# Side-chain preferences of a minibinder against UBC9

The binder covers a surface of the flowering-plant SUMO-conjugating enzyme UBC9 that is formed mostly by loops, bordered by a lysine-bearing strand and part of a helix. It is a 63-residue minibinder and meets this surface with its second and third helices. Every structure and binding outcome described here comes from computation rather than experiment.

Target sequence: MSGGIARGRLAEERKAWRKNHPHGFVAKPETGPDGSVNLMVWHCTIPGKAGVSPLLQTSSQKAVLEFCTDWEGGNFPLAVYFSEDYPSKPPKCKFPQGFFHPNVYPSGTVCLSILNEDSGWRPAITVKQILVGIQDLLDQPNPADPAQTDGYQLFIQENAEYRRRVRQQAKQYPPIV

Starting binder sequence: QKKFSREEVEKVFELIYEIVGKESLAKGLYYVIKFLKENGFEDLDEIDEYIMMYHRIMRRKRQ

In silico complex, binder last:
């Protein structure tokens, strides 16, 4: 078997995910036209978290926590692209282009420390932990790392409008019937 | 359209940070993205990589 370390690790993570996974999340490796499985690309769904995230103890962090309940009801598509260097290198995780969130780049790429090999990435981090971490990021934007102007500016300066835009977006991504 | 080299873009981003970005992260990022779009950087993945460069400048200068 010459599938390399990346494919071996991802086969194990797929097996574990199929056996047990967090409520509301979807994570499926891409299938080709001939039914073959491409373990290097996963199509996922990140559910918006219900309820209020834990309170942070700074005034700017308190403002962030007030945004958490507005993601509820959304089922956000996320494409996860692994390289042949996985798990030594993190995957690239993408929401749809133009996704509204202060820490999402214009192309939809997620800015998160556990996805950055220069900061928080570690090879032991699993796909499950990545998806849960991205869900947590929705509710807890990082004010130190703006990745888009529109979402970040509203998040910092226009709290009511930020929350309205988040709710509007969540309605654009309802549960799949 | 004519693109700047990576080194030239980095120098522009350092100036954006020093002039506006230190006092307003939102304005700094606004001018970074404005510069990229006005100077022919159209590929969104490329724009992401340049925003990541700006983040590294911000982290370096805030320490």
């Amino acid at each position: 078997m010459s599938g390399g370390i990346a494919r071996g690790r991802l086969a194990e993570e797929r097996k574990a995910w199929r056996k047990n996974h967090p409520h509301g999340f979807v994570a499926k490796p891409e299938t080709g036209p001939d039914g073959s499985v491409n373990l290097m690309v996963w199509h996922c769904t990140i559910p918006g978290k219900a309820g209020v995230s834990p309170l942070l103890q700074t005034s700017s962090q308190k403002a962030v926590l007030e945004f958490c309940t507005d993601w509820e009801g959304g089922n956000f598509p996320l494409a996860v692209y692994f390289s042949e260097d996985y798990p030594s290198k993190p995957p690239k995780c993408k929401f749809p282009q133009g996704f509204f969130h202060p820490n999402v780049y214009p192309s939809g790429t997620v800015c998160l420390s556990i996805l950055n090999e220069d900061s928080g990435w570690r090879p032991a981090i699993t796909v499950k932990q990545i998806l849960v971490g991205i869900q947590d990021l929705l509710d807890q934007p990082n004010p130190a790392d703006p990745a888009q102007t529109d979402g970040y500016q509203l998040f910092i300066q226009e709290n009511a409008e930020y929350r309205r835009r988040v709710r509007q977006q969540a309605k654009q991504y309802p549960p799949i019937v | 359209q004519k693109k700047f080299s990576r080194e030239e873009v980095e120098k522009v981003f350092e100036l954006i940070y020093e002039i506006v970005g230190k006092e307003s992260l939102a304005k700094g990022l606004y001018y970074v993205i404005k510069f990229l779009k006005e100077n022919g950087f159209e590929d969104l993945d490329e724009i992401d990589e340049y925003i990541m460069m700006y983040h590294r400048i911000m982290r370096r200068k805030r320490q």

Each trial mutates the best design so far, called the reference, which is initially the starting binder.

## 1. L25P+Y54F+H55Q+M58L

The binder with L25P+Y54F+H55Q+M58L is predicted to underperform the reference. In helix 2, Leu25 lies against target Ala144, Pro146 and Tyr152, whereas proline reaches only Tyr152. In helix 3, Gln55 adds a hydrogen bond to the backbone of target Asp145, Leu58 settles against Pro146, and position 54 still has no lasting contact. Lost packing and helical strain from proline may outweigh the gains, although no mutation is isolated. The set is discarded.

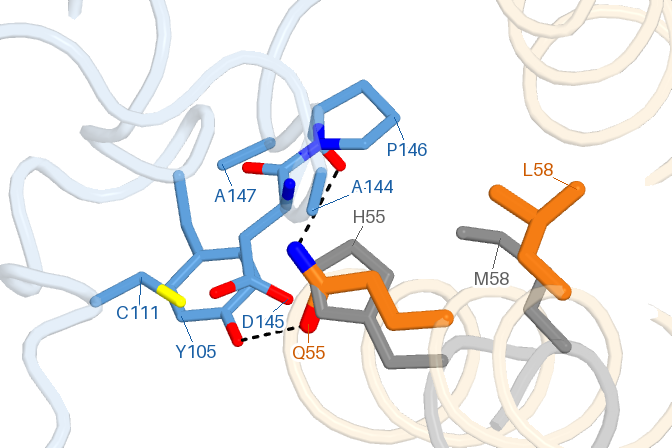
H55Q and M58L near target Tyr105, Asp145 and Pro146, with old side chains gray, new ones orange and target residues blue. In every panel, a dashed line is a polar contact in that particular model; some don't hold up in repeat predictions, and the text doesn't count them.

## 2. I33H

If we introduce I33H, we see much looser predicted binding. Ile33, in helix 2, only grazes target Thr149, yet with histidine the binder cannot be placed reliably. So slight a contact does not explain the loss, and isoleucine stays.

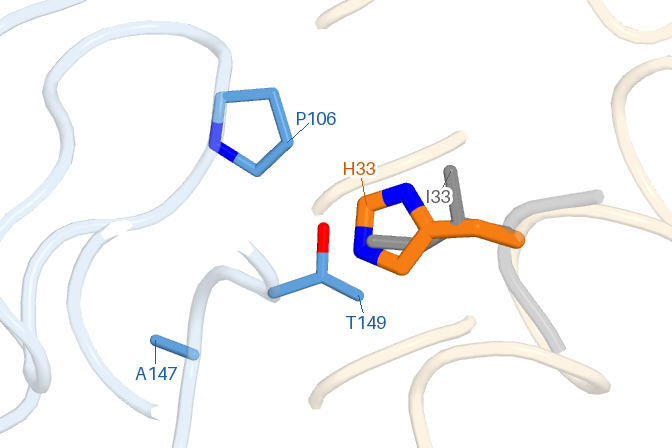
I33H beside target Pro106, Ala147 and Thr149.

## 3. D45E+R62K

Consider D45E+R62K: relative to the reference, predicted affinity is raised. Asp45, in helix 3, forms a salt bridge with target Lys94 and a hydrogen bond to Ser107. The longer glutamate gives up that hydrogen bond but pairs with both Lys92 and Lys94. Binder Lys62 loses the arginine's faint contact with target Ala144. Glutamate's reach is the likelier cause, though the mutations are not separated, and both enter the reference.

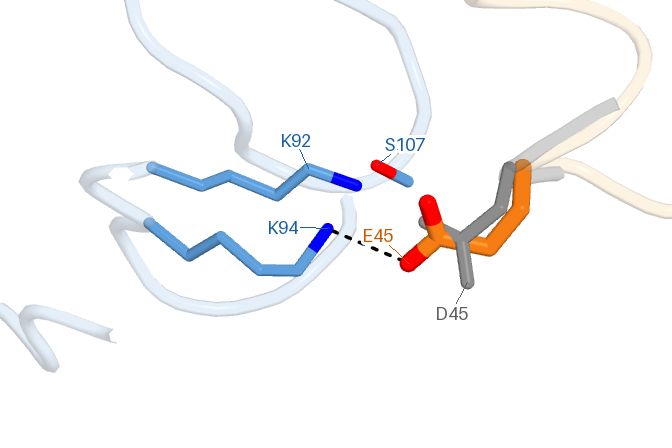
D45E beside target Lys92, Lys94 and Ser107.

## 4. H55Q

The binder with H55Q is predicted to outbind the reference. His55 rests against target Tyr105 and Asp145, hydrogen-bonding to Tyr105 and the Pro146 backbone. Glutamine keeps these bonds and trades the packing on Asp145 for a hydrogen bond to its backbone, suggesting that a flexible amide suits this loop. H55Q is carried forward, and the loss in trial 1 probably arises from its companions there.

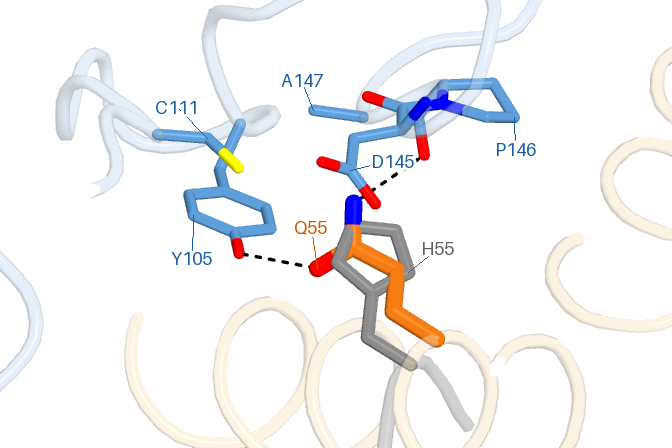
H55Q among target Tyr105, Asp145 and Pro146.

## 5. L25P+M52R

Introducing L25P+M52R gives far looser modelled binding. In the reference, Leu25 covers target Ala144, Pro146 and Tyr152, and Met52 leans on target Tyr105; the variant has no dependable placement. Proline may distort helix 2, and arginine may bring charge into a nonpolar contact, but their shares are unknown. Neither is kept.

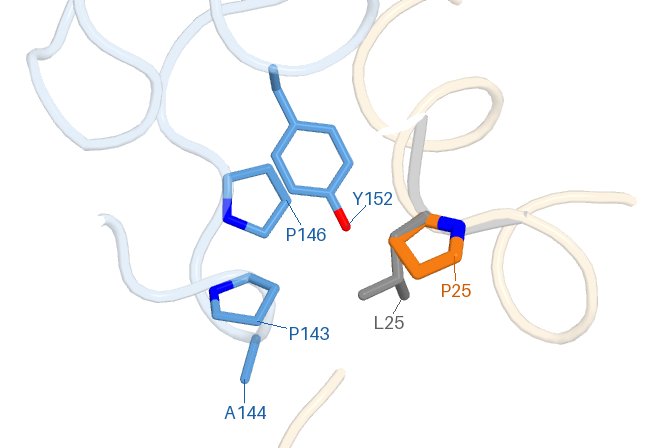
L25P, laid onto the earlier design's pose, near target Ala144, Pro146 and Tyr152.

## 6. I33H

Consider I33H again, now in the updated reference: computed affinity is greatly lowered. This time histidine does sit against target Thr149, which isoleucine merely brushes, so the contacts do not account for the result. Both trials would fit a role for isoleucine in the binder's own hydrophobic packing, and it is retained.

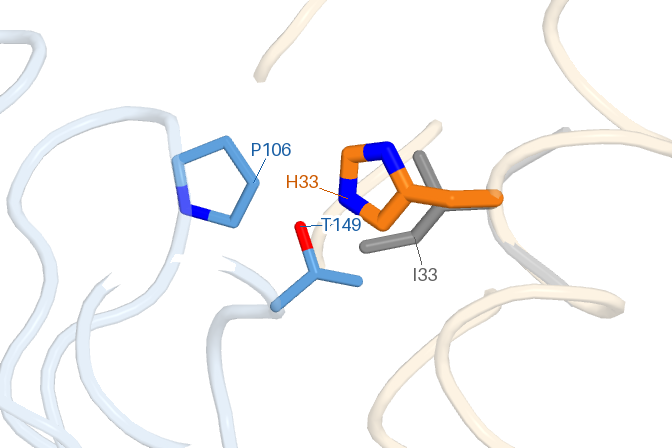
I33H beside target Pro106 and Thr149.

## 7. L44R

The binder with L44R is expected to fall far short of the reference. Leu44, in helix 3, nestles against target Gln97, Pro106 and Ser107, while the arginine variant finds no convincing position. A long, positive side chain may fit this site poorly, particularly with target Lys94 nearby. Leucine stays.

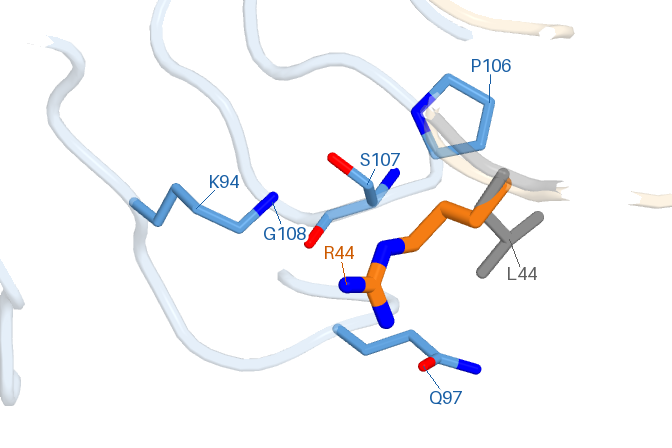
L44R, superimposed on the earlier design's pose, near target Lys94, Gln97, Pro106 and Ser107.

## 8. Q55G

If we introduce Q55G, predicted binding becomes much looser. Glycine has no side chain with which to replace glutamine's bonds to target Tyr105 and the backbone of Asp145 and Pro146, and it makes no persistent contact. It may also destabilize helix 3. The reference is unchanged.

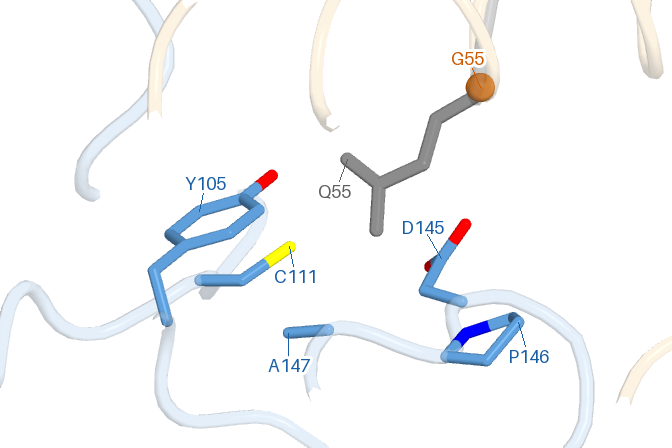
Q55G near target Tyr105, Asp145 and Pro146.

## 9. Y30R+L44V+Q55E+R59Q

With Y30R+L44V+Q55E+R59Q, computed affinity is sharply lowered relative to the reference. The binder's placement becomes uncertain, so only the former contacts can be read. Tyr30 skims target Thr149 and Gln153, Leu44 and Gln55 engage the target loops, and Arg59 forms a salt bridge with target Asp145. Removing that positive charge while adding an acid nearby is plausibly unfavorable, but no single mutation can be blamed. All are dropped.

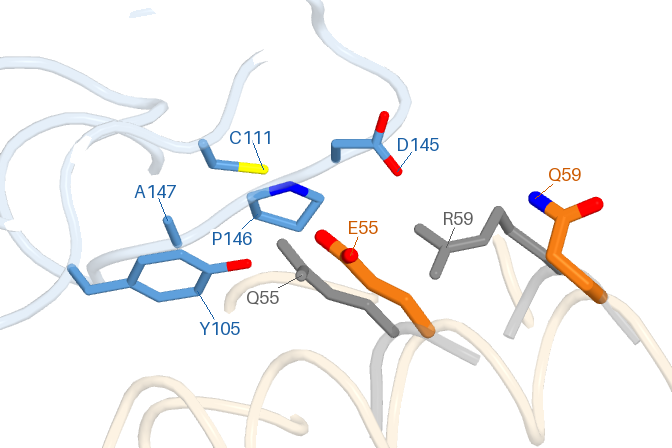
Q55E and R59Q, laid onto the earlier design's pose, near target Tyr105, Asp145 and Pro146.

## 10. Q63R

The binder with Q63R is predicted to roughly match the reference. Neither side chain engages the target consistently from the binder's C-terminal position, which probably explains the indifference. Gln63 remains.

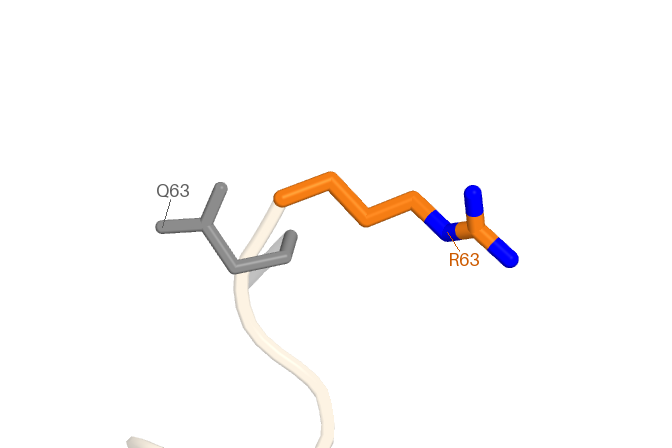
Q63R, with no target residue close enough to be drawn.

## 11. I51F

On introducing I51F, we see far looser computed binding. Ile51, in helix 3, fits against target Tyr105 and Pro106, whereas phenylalanine yields no trustworthy arrangement of the complex. The ring may be too bulky for this space, and it is rejected.

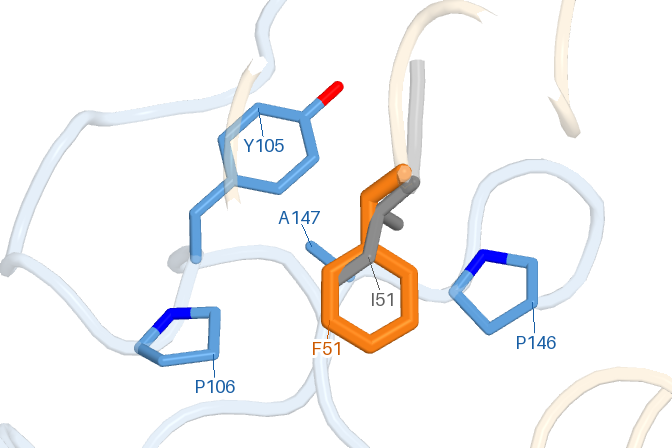
I51F among target Tyr105, Pro106, Pro146 and Ala147.

## 12. Y30Q+Q55F

Consider Y30Q+Q55F: predicted affinity drops far below that of the reference. The variant cannot be positioned with confidence. Binder Tyr30 has only marginal contacts to lose, whereas phenylalanine cannot supply the side-chain hydrogen bonds of Gln55. Position 55 is thus the likelier cause, though Y30Q is not tested alone. Neither is adopted.

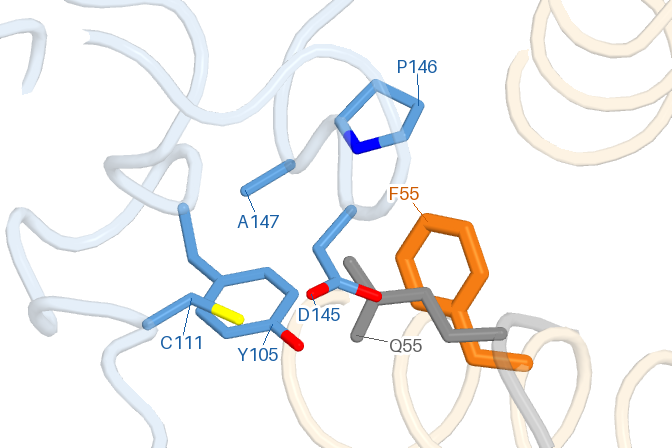
Q55F near target Tyr105, Asp145 and Pro146.

## 13. L29F+L44Y+E45D+R59Y

The binder with L29F+L44Y+E45D+R59Y is modelled to underperform the reference by a wide margin. Phe29, like leucine, lies along target Pro146 to Thr149, and Tyr44 also keeps its predecessor's partners. However, Asp45 no longer reaches target Lys92, Tyr59 forfeits the salt bridge to target Asp145, and binder Ala26 parts from target Tyr152. Lost charge pairing and added bulk may both contribute. The reference stands.

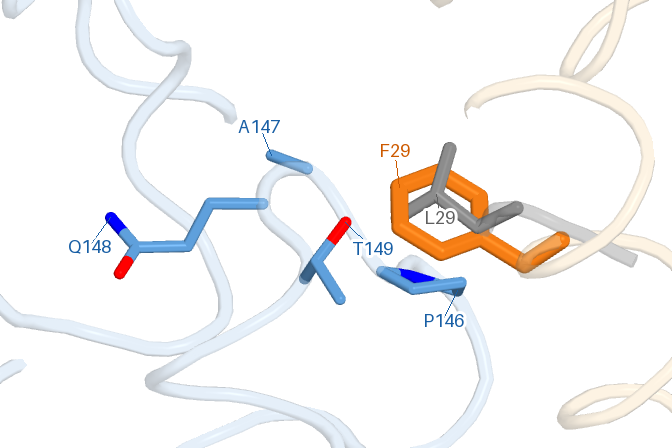
L29F beside target Pro146, Ala147, Gln148 and Thr149.

## 14. F13N+L25I+E45D+Y54F

If we introduce F13N+L25I+E45D+Y54F, much looser binding is predicted. Ile25 retains target Pro146 and Tyr152 but loses Ala144, Asp45 again misses target Lys92, and packing on target Ala147 shifts from binder Leu29 to Ile51. Positions 13 and 54 have no stable target contact before or after, although a polar asparagine in helix 1 could disturb the binder's fold. These effects cannot be separated, and none of the mutations is kept.

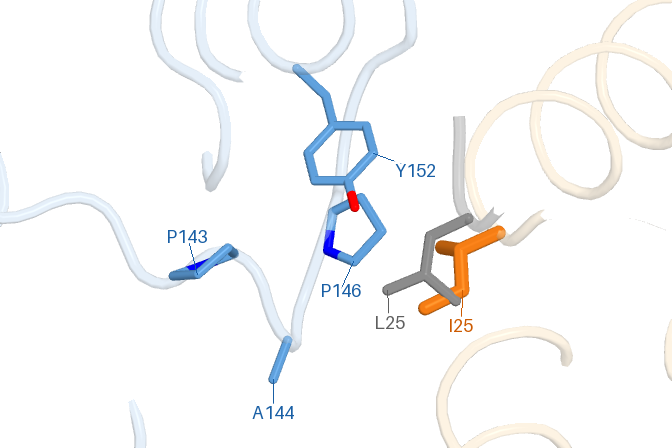
L25I near target Ala144, Pro146 and Tyr152.

## 15. D48E

With D48E, computed affinity is neither appreciably raised nor lowered. Asp48, in helix 3, lies against target Tyr105 and Ser107 and hydrogen-bonds to Ser107 and Thr109. Glutamate preserves the side-chain bonds and gains a salt bridge with target Lys92, but loses the bond to the Ser107 backbone. The changes appear to cancel, and Asp48 stays.

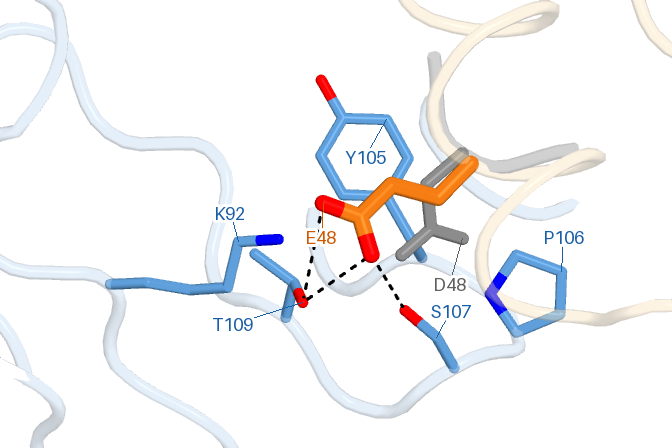
D48E among target Lys92, Tyr105, Ser107 and Thr109.

## 16. F4K+F13L+Y54W+M58I

The binder with F4K+F13L+Y54W+M58I is predicted to outbind the reference. Position 4, in a loop, and position 13 remain without lasting target contacts. In helix 3, Trp54 begins to brush target Pro146, Ile58 loses methionine's packing on that proline, and Ile51 gains contact with target Ala147. These modest shifts do not clearly explain the gain, which may involve repacking within the binder. All four mutations are carried forward, with none individually credited.

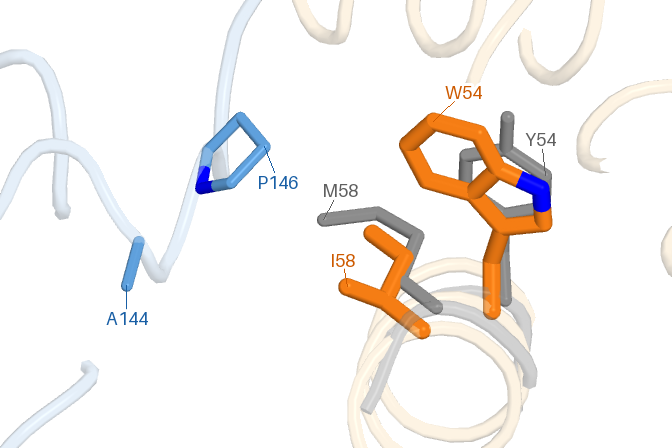
M58I and Y54W near target Ala144 and Pro146.

## 17. E45W

Introducing E45W gives looser predicted binding. Tryptophan leans against target Lys94 but cannot form glutamate's salt bridges with Lys92 and Lys94. Although binder Asp48 gains packing on target Ser107, nonpolar contact apparently does not compensate for the missing charge. Glu45 is retained.

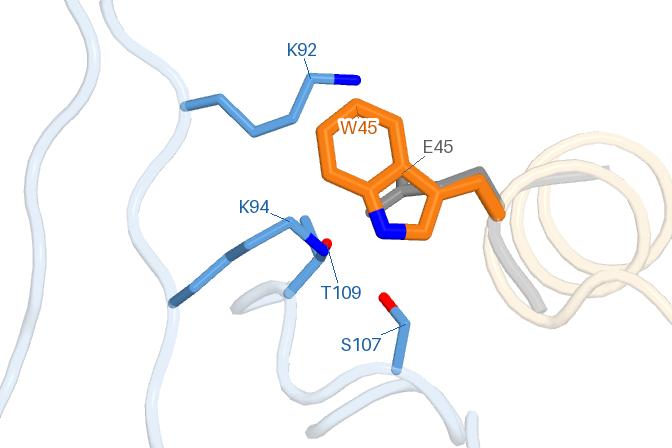
E45W beside target Lys92, Lys94 and Ser107.

## The final design and the target's preferences

The best design is that of trial 16, which carries F4K+F13L+D45E+Y54W+H55Q+M58I+R62K and is predicted to bind far better than the starting binder.

Final binder sequence: QKKKSREEVEKVLELIYEIVGKESLAKGLYYVIKFLKENGFEDLEEIDEYIMMWQRIIRRKKQ

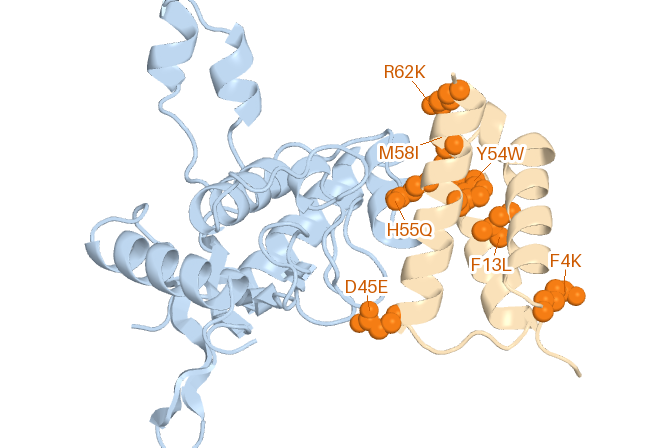
The final complex, with the target pale blue, the binder pale orange and side chains that differ from the start as orange spheres.

The predictions favor an interface built on aliphatic side chains. From helix 2, Leu25, Ala26 and Leu29 together cover target Pro146 to Thr149 and Tyr152. From helix 3, Leu44, Ile51 and Met52 cover the surface around target Tyr105 and Pro106.

Around this patch, they favor polar groups of suitable charge and reach. Glutamine at binder position 55, the only improvement isolated by a single mutation, links target Tyr105 with the backbone of Asp145 and Pro146. Glutamate at 45 spans target Lys92 and Lys94, either acid at 48 bonds to target Ser107, and arginine at 59 pairs with target Asp145.

The predictions argue directly against histidine at binder position 33, arginine at 44, tryptophan at 45, phenylalanine at 51 and glycine at 55. With less certainty, because the evidence comes from combined mutations, they also disfavor proline at 25, shortening Glu45, and replacing Met52 or Arg59.